The starting design is a nanobody modelled against 7,8-dihydroneopterin aldolase. It meets the enzyme with all three CDRs and part of its framework, lying across a short helical stretch and a neighbouring loop.

Target sequence: MDKIFLQGMKFYAYHGVFEEENKLGQIFVVDVQLSLDLTEASETDELETTVNYGEAYHLIEEEMKESSKLLEHVAGRIAKSLFAHYNRVVALSVRITKENPPIAGHYDGVGIEINRTR

Starting nanobody: EVQLVESGGGVVQPGGSLRLSCAASGFTFSISTMYWYRQAAGIERELIAAIYPTGQIAFVDSVKGRFTISRDNSENTMYLQMNSLRAEDTGLYYCATLNLDPLGTLLIYWGQGTLVTVSS

The predicted pose of the binder on its target:
């Protein structure tokens, strides 16, 4: 299955269960992969046969603006939005990484990844 | 035992500046997010700023552009530089951090506070 990916998208957002996260915010990194058949686009060079990644970025950005307590919930909203907008997409993954979780530790961040099929 | 000691408070005129310090001990400072809160008389403590282990900083709108936060991990110390002070900045300033207690419960730990008075 062919893929389109949007990697390393950074958003300043307010997701989390702690007041400090909800009031001050932080950087979240989003990685999205869209699974679809790109054969027609690869042969015809026609824009209608693929996914406009600028448009996909905007859809993701809009979901990141609304706060959720759980990253799983945000990722679910992103998945639902992308599936609703792109009938060609048969599967997707959404990974959201919180760079500065409130619990101290030696890591680059903590996050979740959801995988969905249509 | 987590300990936080604030210092640097005082009396200043409107438009003046102060620099607060927060000396930390009893936990690994370099990997901890540190916060500044303040409390005016008769009001609940309000969160005003954070500095993350990554060095990223965040402020509430009321202090953006006037306050700067920094940390020195070699001295286990956080600083709050307050410029263009206003009467509404008057209050008791606390540093804070989230850390686990011995039972594994995530708690917020506070210092005793340092008083900032902005008056003409």
């Amino acid at each position: 299955m062919d893929k389109i990916f949007l990697q390393g998208m950074k958003f300043y957002a307010y997701h989390g269960v702690f007041e400090e996260e909800n009031k001050l915010g932080q950087i979240f990194v989003v990685d999205v992969q869209l699974s679809l058949d790109l054969t027609e686009a690869s042969e015809t060079d026609e824009l209608e046969t693929t996914v406009n990644y600028g448009e996909a970025y905007h859809l993701i950005e809009e979901e990141m603006k609304e706060s959720s307590k759980l990253l799983e919930h945000v990722a679910g909203r992103i998945a639902k939005s992308l599936f609703a907008h792109y009938n060609r997409v048969v599967a997707l993954s959404v990974r959201i990484t919180k760079e500065n979780p409130p619990i101290a530790g030696h890591y680059d961040g903590v996050g979740i990844e959801i995988n969905r099929t249509r | 035992e987590v300990q936080l000691v604030e210092s640097g408070g005082g009396v200043v005129q409107p438009g003046g500046s102060l620099r607060l310090s927060c000396a930390a001990s009893g936990f690994t400072f370099s990997i901890s997010t540190m916060y500044w809160y303040r409390q005016a008389a008769g009001i609940e403590r309000e969160l005003i700023a954070a500095i993350y282990p990554t060095g990223q900083i965040a402020f509430v709108d009321s202090v953006k552009g006037r306050f700067t936060i920094s940390r020195d991990n070699s001295e286990n110390t956080m600083y709050l530089q307050m410029n263009s002070l206003r009467a509404e900045d008057t209050g008791l300033y606390y540093c804070a951090t989230l850390n686990l207690d011995p039972l594994g419960t995530l708690l917020i730990y506070w210092g005793q506070g340092t008083l900032v008075t902005v008056s003409s």

Residues are numbered sequentially along each chain, not by an antibody scheme. On the helical side, the nanobody's Y35, L47 and A58 cover target E20, K23 and L24 between them, and Y37 hydrogen-bonds to E20. On the loop side, CDR2 residues Y52, T54 and Q56 gather around target N100, while I31 of CDR1 rests against A104, G105 and H106. In CDR3, L106 spans target F18 and I103. All structures and effects here come from prediction, and real binding may differ. Each round alters the best design so far, the reference, and is compared with it.

Round 1 combines I31F in CDR1 with A58H in CDR2, and computed binding falls sharply. The nanobody can no longer be placed reliably on the target. Both side chains grow, so crowding against target A104 to H106 or L24 is plausible, but either change could be responsible.

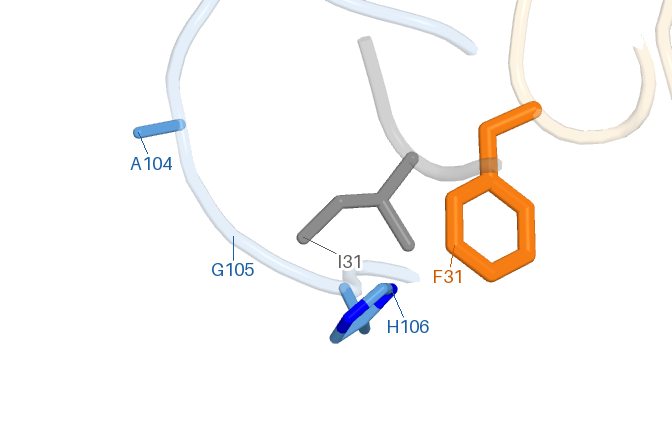
I31F beside target A104, G105 and H106, with the old side chain in gray, the new one in orange and target residues in blue. Here and below, any dashes link polar atoms that lie close in one sampled model; the text follows the consensus of the predictions, so the two can differ.

Round 2 tries T33P in CDR1, which is predicted to be neutral. The threonine only grazes target P101, whereas proline lies against P102, I103 and A104, and the nanobody's I31 gains a backbone hydrogen bond to G105. Losses elsewhere may offset this, including the contacts of Y52 with target G25 and Q26. The change is not kept.

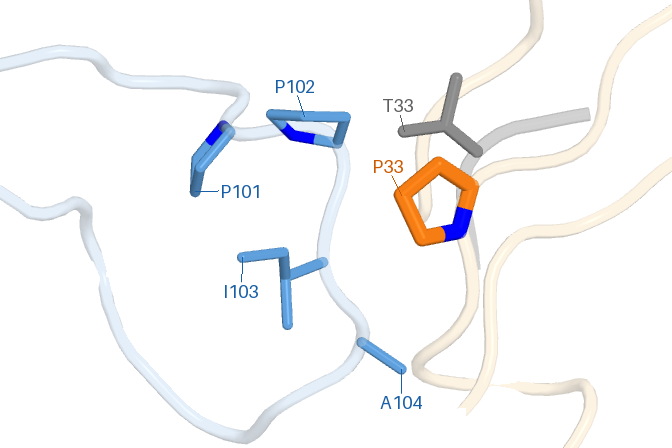
T33P with target residues P101 to A104.

In round 3, L106I in CDR3 leaves computed binding about where it was. Both isomers touch target F18 and I103, so this hydrophobic patch seems indifferent to where the side chain branches. Leucine stays.

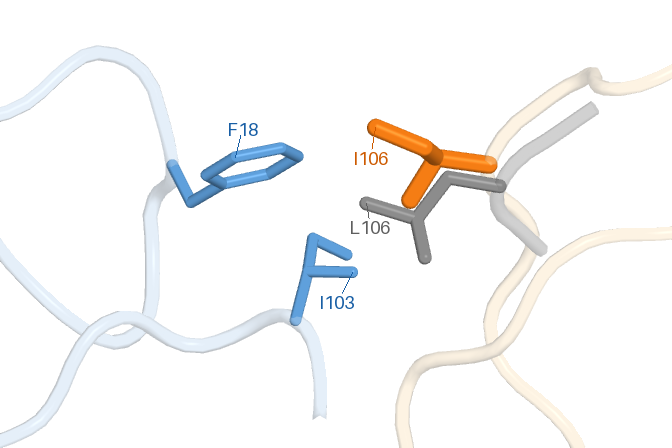
L106I with target F18 and I103.

Round 4 makes L98Y in CDR3 and is predicted to strengthen binding. Leucine hardly reaches target E20 and P102. Tyrosine packs against both, adds F18, and hydrogen-bonds to E20. A ring tipped with a hydroxyl appears well matched to a site where nonpolar surface adjoins a carboxylate. This variant becomes the reference.

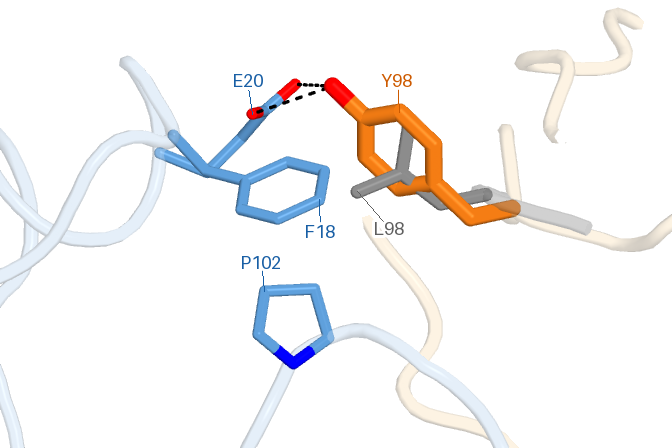
L98Y with target F18, E20 and P102.

Round 5, I31N, is predicted to weaken binding. Asparagine hydrogen-bonds to target H106 and pairs its backbone with G105, but gives up the isoleucine's contact with A104. The new polar bonds probably do not repay the lost hydrophobic packing, and I31 is retained.

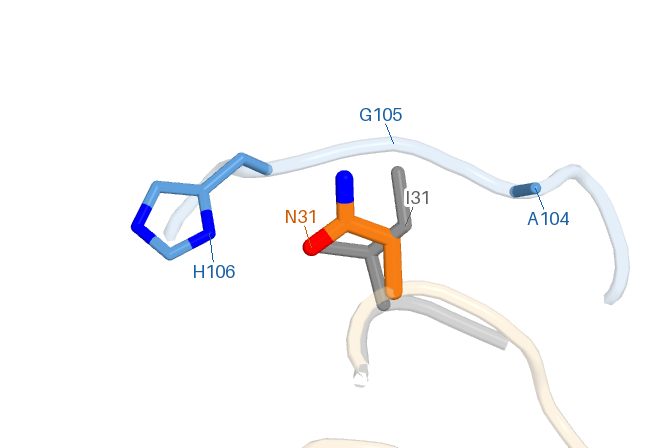
I31N with target A104, G105 and H106.

Round 6 pairs Y52A with T54V in CDR2, and computed binding goes down. Alanine still touches target N100 but loses the tyrosine's packing on Q26 and its bond to the G25 backbone. Valine resembles threonine in shape but has no hydroxyl to offer N100. Either loss could matter, and neither change is kept.

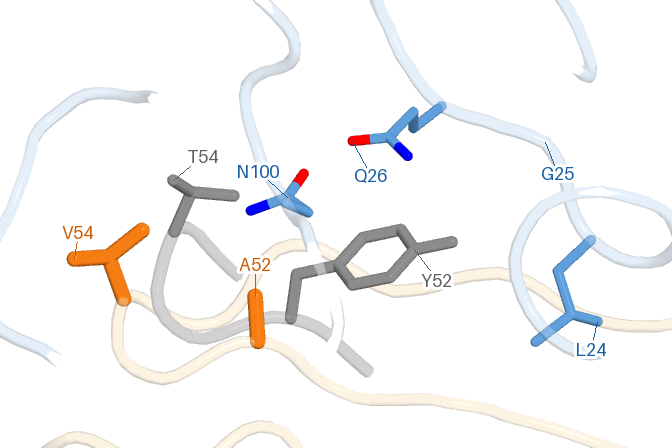
Y52A and T54V with target L24, G25, Q26 and N100.

In round 7, Q56G and F59Y, also in CDR2, are together predicted to be deleterious. Glycine removes a hydrogen bond to target N100, while position 59 remains at the fringe of L24 with either ring. The missing amide, or a more flexible backbone, is the likelier cause, though the pair is not separated. The reference stands.

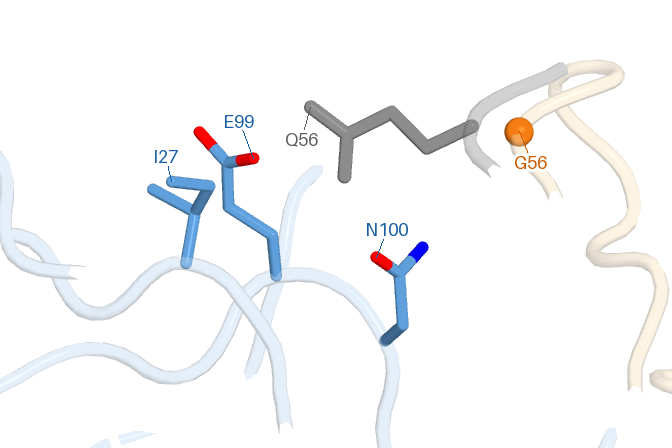
Q56G with target I27, E99 and N100.

Round 8 introduces S32I in CDR1 and lowers computed binding. Isoleucine settles against target A104, which serine only brushes, so the contacts do not explain the decline. Serine stays.

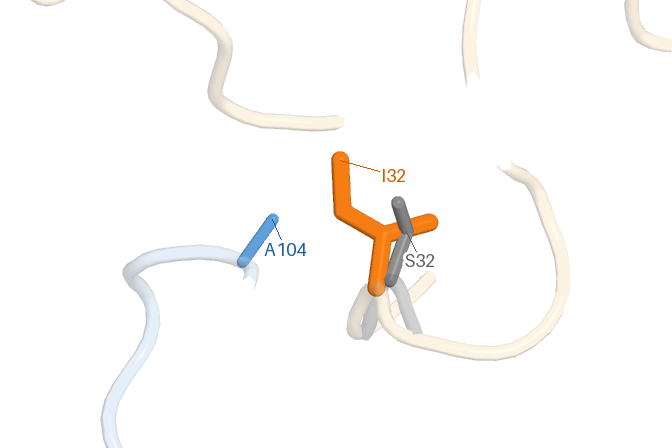
S32I with target A104.

Round 9 brings T33P together with T54N, and computed binding goes up. Proline lies against target P102 and I103, and asparagine preserves the hydrogen bond to N100. Around them, the nanobody's I31 bonds to the G105 backbone, Y35 reaches P102 and Q56 bonds to E99, although contacts with target K23 and G25 are lost. T33P alone was neutral, which suggests a role for N54 or the combination, but that test preceded Y98. Both changes enter the reference.

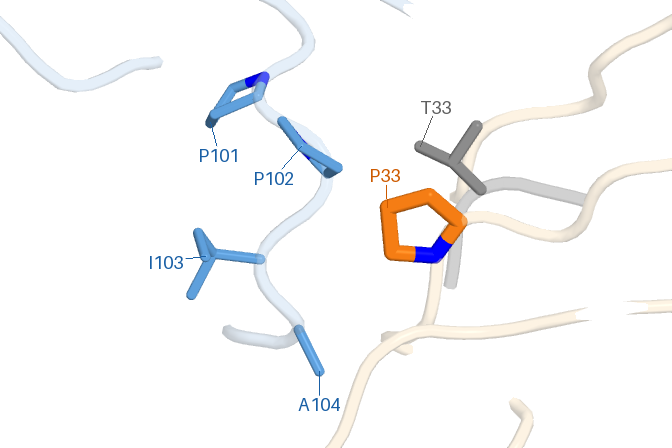
T33P with target P101, P102, I103 and A104.

Round 10, I31T with N54V, is predicted to weaken binding. Threonine holds on to target G105 but no longer covers A104 or H106. The valine side chain cannot bond to N100, and the link from the nanobody's Q56 to E99 also goes. Lost packing and lost hydrogen bonds may both contribute, and the pair is dropped.

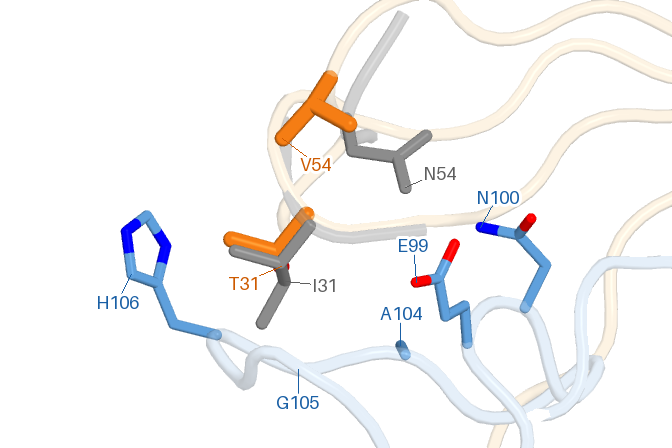
I31T and N54V with target E99, N100 and A104 to H106.

In round 11, P33W and Y52H are predicted to be strongly deleterious. No trustworthy arrangement of the complex emerges, so there are no new contacts to read. Tryptophan may be too bulky for the place proline occupies against target P102 and I103, but the histidine cannot be ruled out. The reference is unchanged.

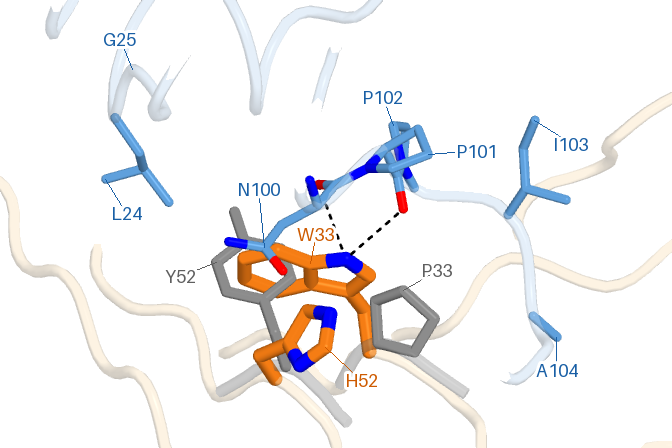
P33W and Y52H with target L24, G25 and N100 to A104.

Round 12 makes Y35F in CDR1 and A50V in CDR2, and computed binding declines. Phenylalanine keeps target E20 but loses L24 and P102, and the nanobody's Y98 also parts from P102. Valine makes fuller contact with L24 than alanine did, apparently without making up the difference. Neither is carried forward.

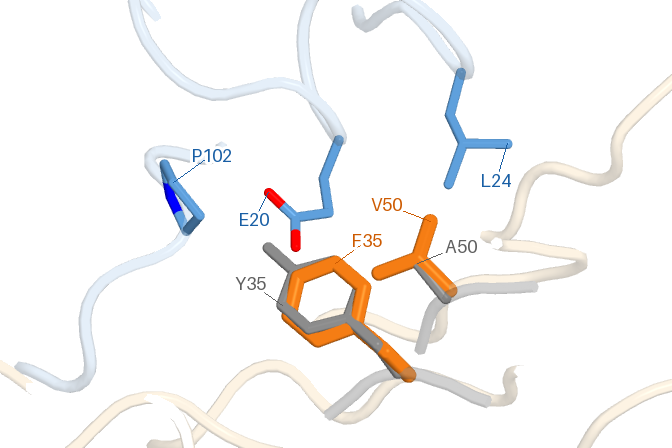
Y35F and A50V with target E20, L24 and P102.

With Y52H and Y98S in round 13, computed binding drops steeply. Histidine still meets target N100. Serine bonds to the P102 backbone but gives up the tyrosine's packing on F18, E20 and P102 and its bond to E20. The nanobody's Y37 loses its own bond to E20, and Y35 leaves L24 and P102. A general loosening around that glutamate may be the cause, and the variant is set aside.

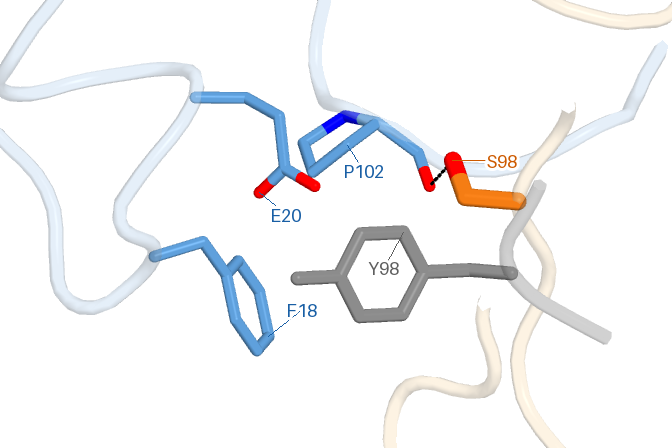
Y98S with target F18, E20 and P102.

Round 14 combines Y52L with N54T and is predicted to weaken binding greatly. Leucine stays against target N100, but threonine does not make the asparagine's hydrogen bond to it. The nanobody's Q56 also loses E99, and Y35 loses L24. Threonine did bond to N100 in the starting design, so its fit may depend on neighbours such as Y52. The reference holds.

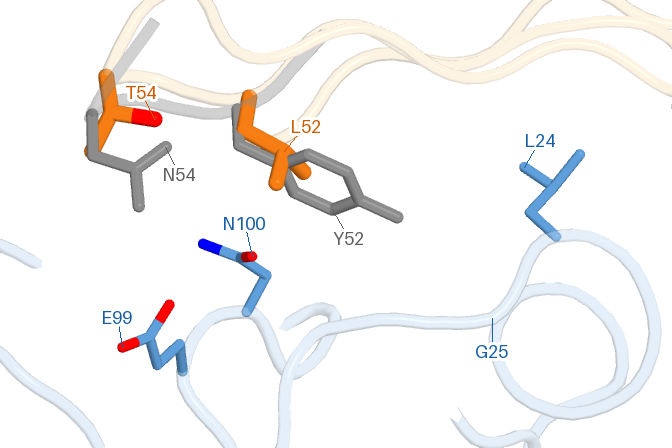
Y52L and N54T with target L24, G25, E99 and N100.

In round 15, Y35W in CDR1 and I108K in CDR3 are predicted to be beneficial. Tryptophan keeps target E20 and P102 while giving up L24. Lysine forms a salt bridge with E20, which isoleucine scarcely reached. In the framework, Y37 adds a hydrogen bond to target E19 and L47 regains K23. Charge pairing is an attractive explanation, though its share cannot be separated from that of the larger ring. Both changes join the reference.

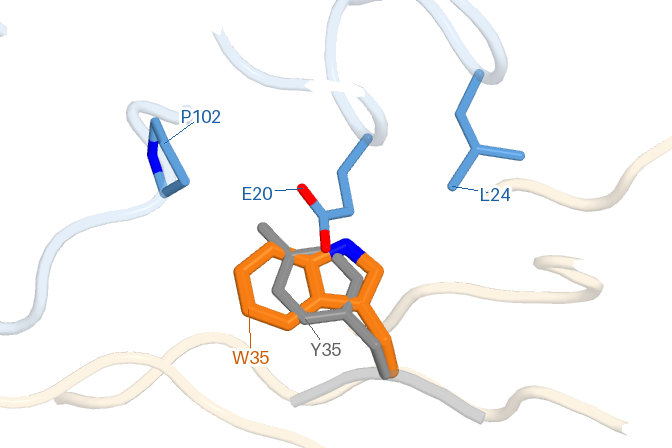
Y35W with target E20, L24 and P102.

Round 16 pairs Y52H with Y98G and is predicted to be neutral. Histidine again keeps target N100, while glycine loses everything the tyrosine touched. The nanobody's N99 picks up A104, but it did so in round 13 too. One difference is that E20 now remains held by Y37 and K108, with W35 alongside, which may make Y98 dispensable here. With no gain, the reference keeps both tyrosines.

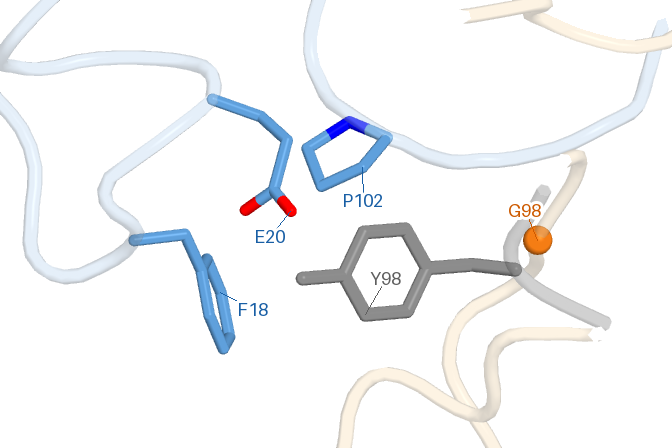
Y98G with target F18, E20 and P102.

Round 17 makes W35L and Q56M, and computed binding goes down by a large margin. Leucine retains target E20 but not P102. Methionine lies against Q26 and N100, where glutamine had only marginal contact with E99 and N100. As in round 12, the decline accompanies position 35 losing P102, which is suggestive but does not clear the methionine. Neither change is kept.

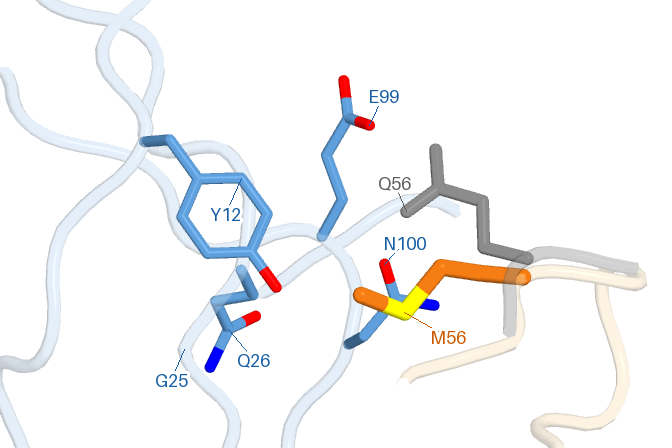
Q56M with target Y12, G25, Q26, E99 and N100.

Round 18 tests S32I on the current reference, and it is again predicted to weaken binding. This time both serine and isoleucine merely skim target A104. The contacts offer no reason, although a branched side chain might disturb the shape of CDR1.

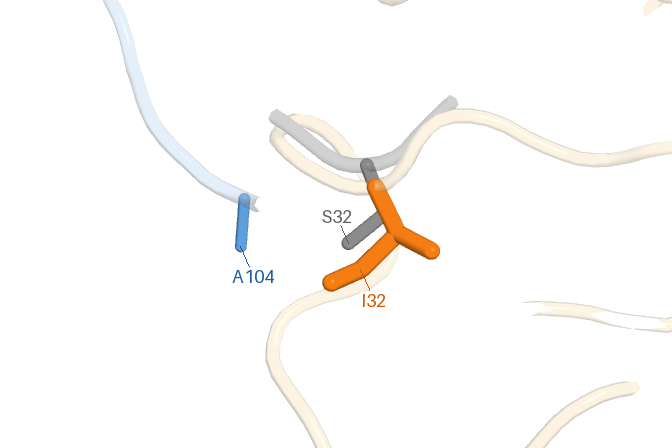
S32I beside target A104.

The best design overall is the reference from round 15, carrying T33P, Y35W, T54N, L98Y and I108K. Its predicted binding is far stronger than that of the start, and its interface is modelled with confidence.

Final nanobody: EVQLVESGGGVVQPGGSLRLSCAASGFTFSISPMWWYRQAAGIERELIAAIYPNGQIAFVDSVKGRFTISRDNSENTMYLQMNSLRAEDTGLYYCATYNLDPLGTLLKYWGQGTLVTVSS

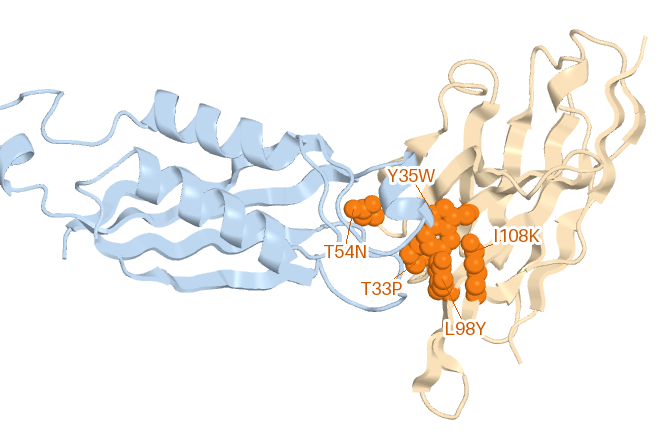
The whole final complex, with the target in pale blue, the nanobody in pale orange and the side chains that differ from the start as orange spheres.

The predictions favor a binder that surrounds target E20 while following the loop from N100 to H106. Around E20, that means a large aromatic at binder position 35 that also reaches P102, a hydrogen bond from Y37, and a positive charge at 108. Tyrosine is preferred to leucine at 98, though it appears less necessary once W35 and K108 are present. Along the loop, the favored arrangement has isoleucine at 31 against target A104 to H106, a small serine at 32, a compact residue such as proline at 33, and a ring at 52 with a hydrogen-bonding residue at 54, both facing N100. Leucine or isoleucine at 106 covers target F18 and I103, while L47 and A58 cover L24.

The clearest things to avoid are asparagine at 31 and isoleucine at 32, each predicted to be deleterious alone. Paired changes argue, less directly, against bulky rings at 31, 33 or 58, phenylalanine or leucine at 35, aliphatic residues at 52 or 54, and removing the amide at 56.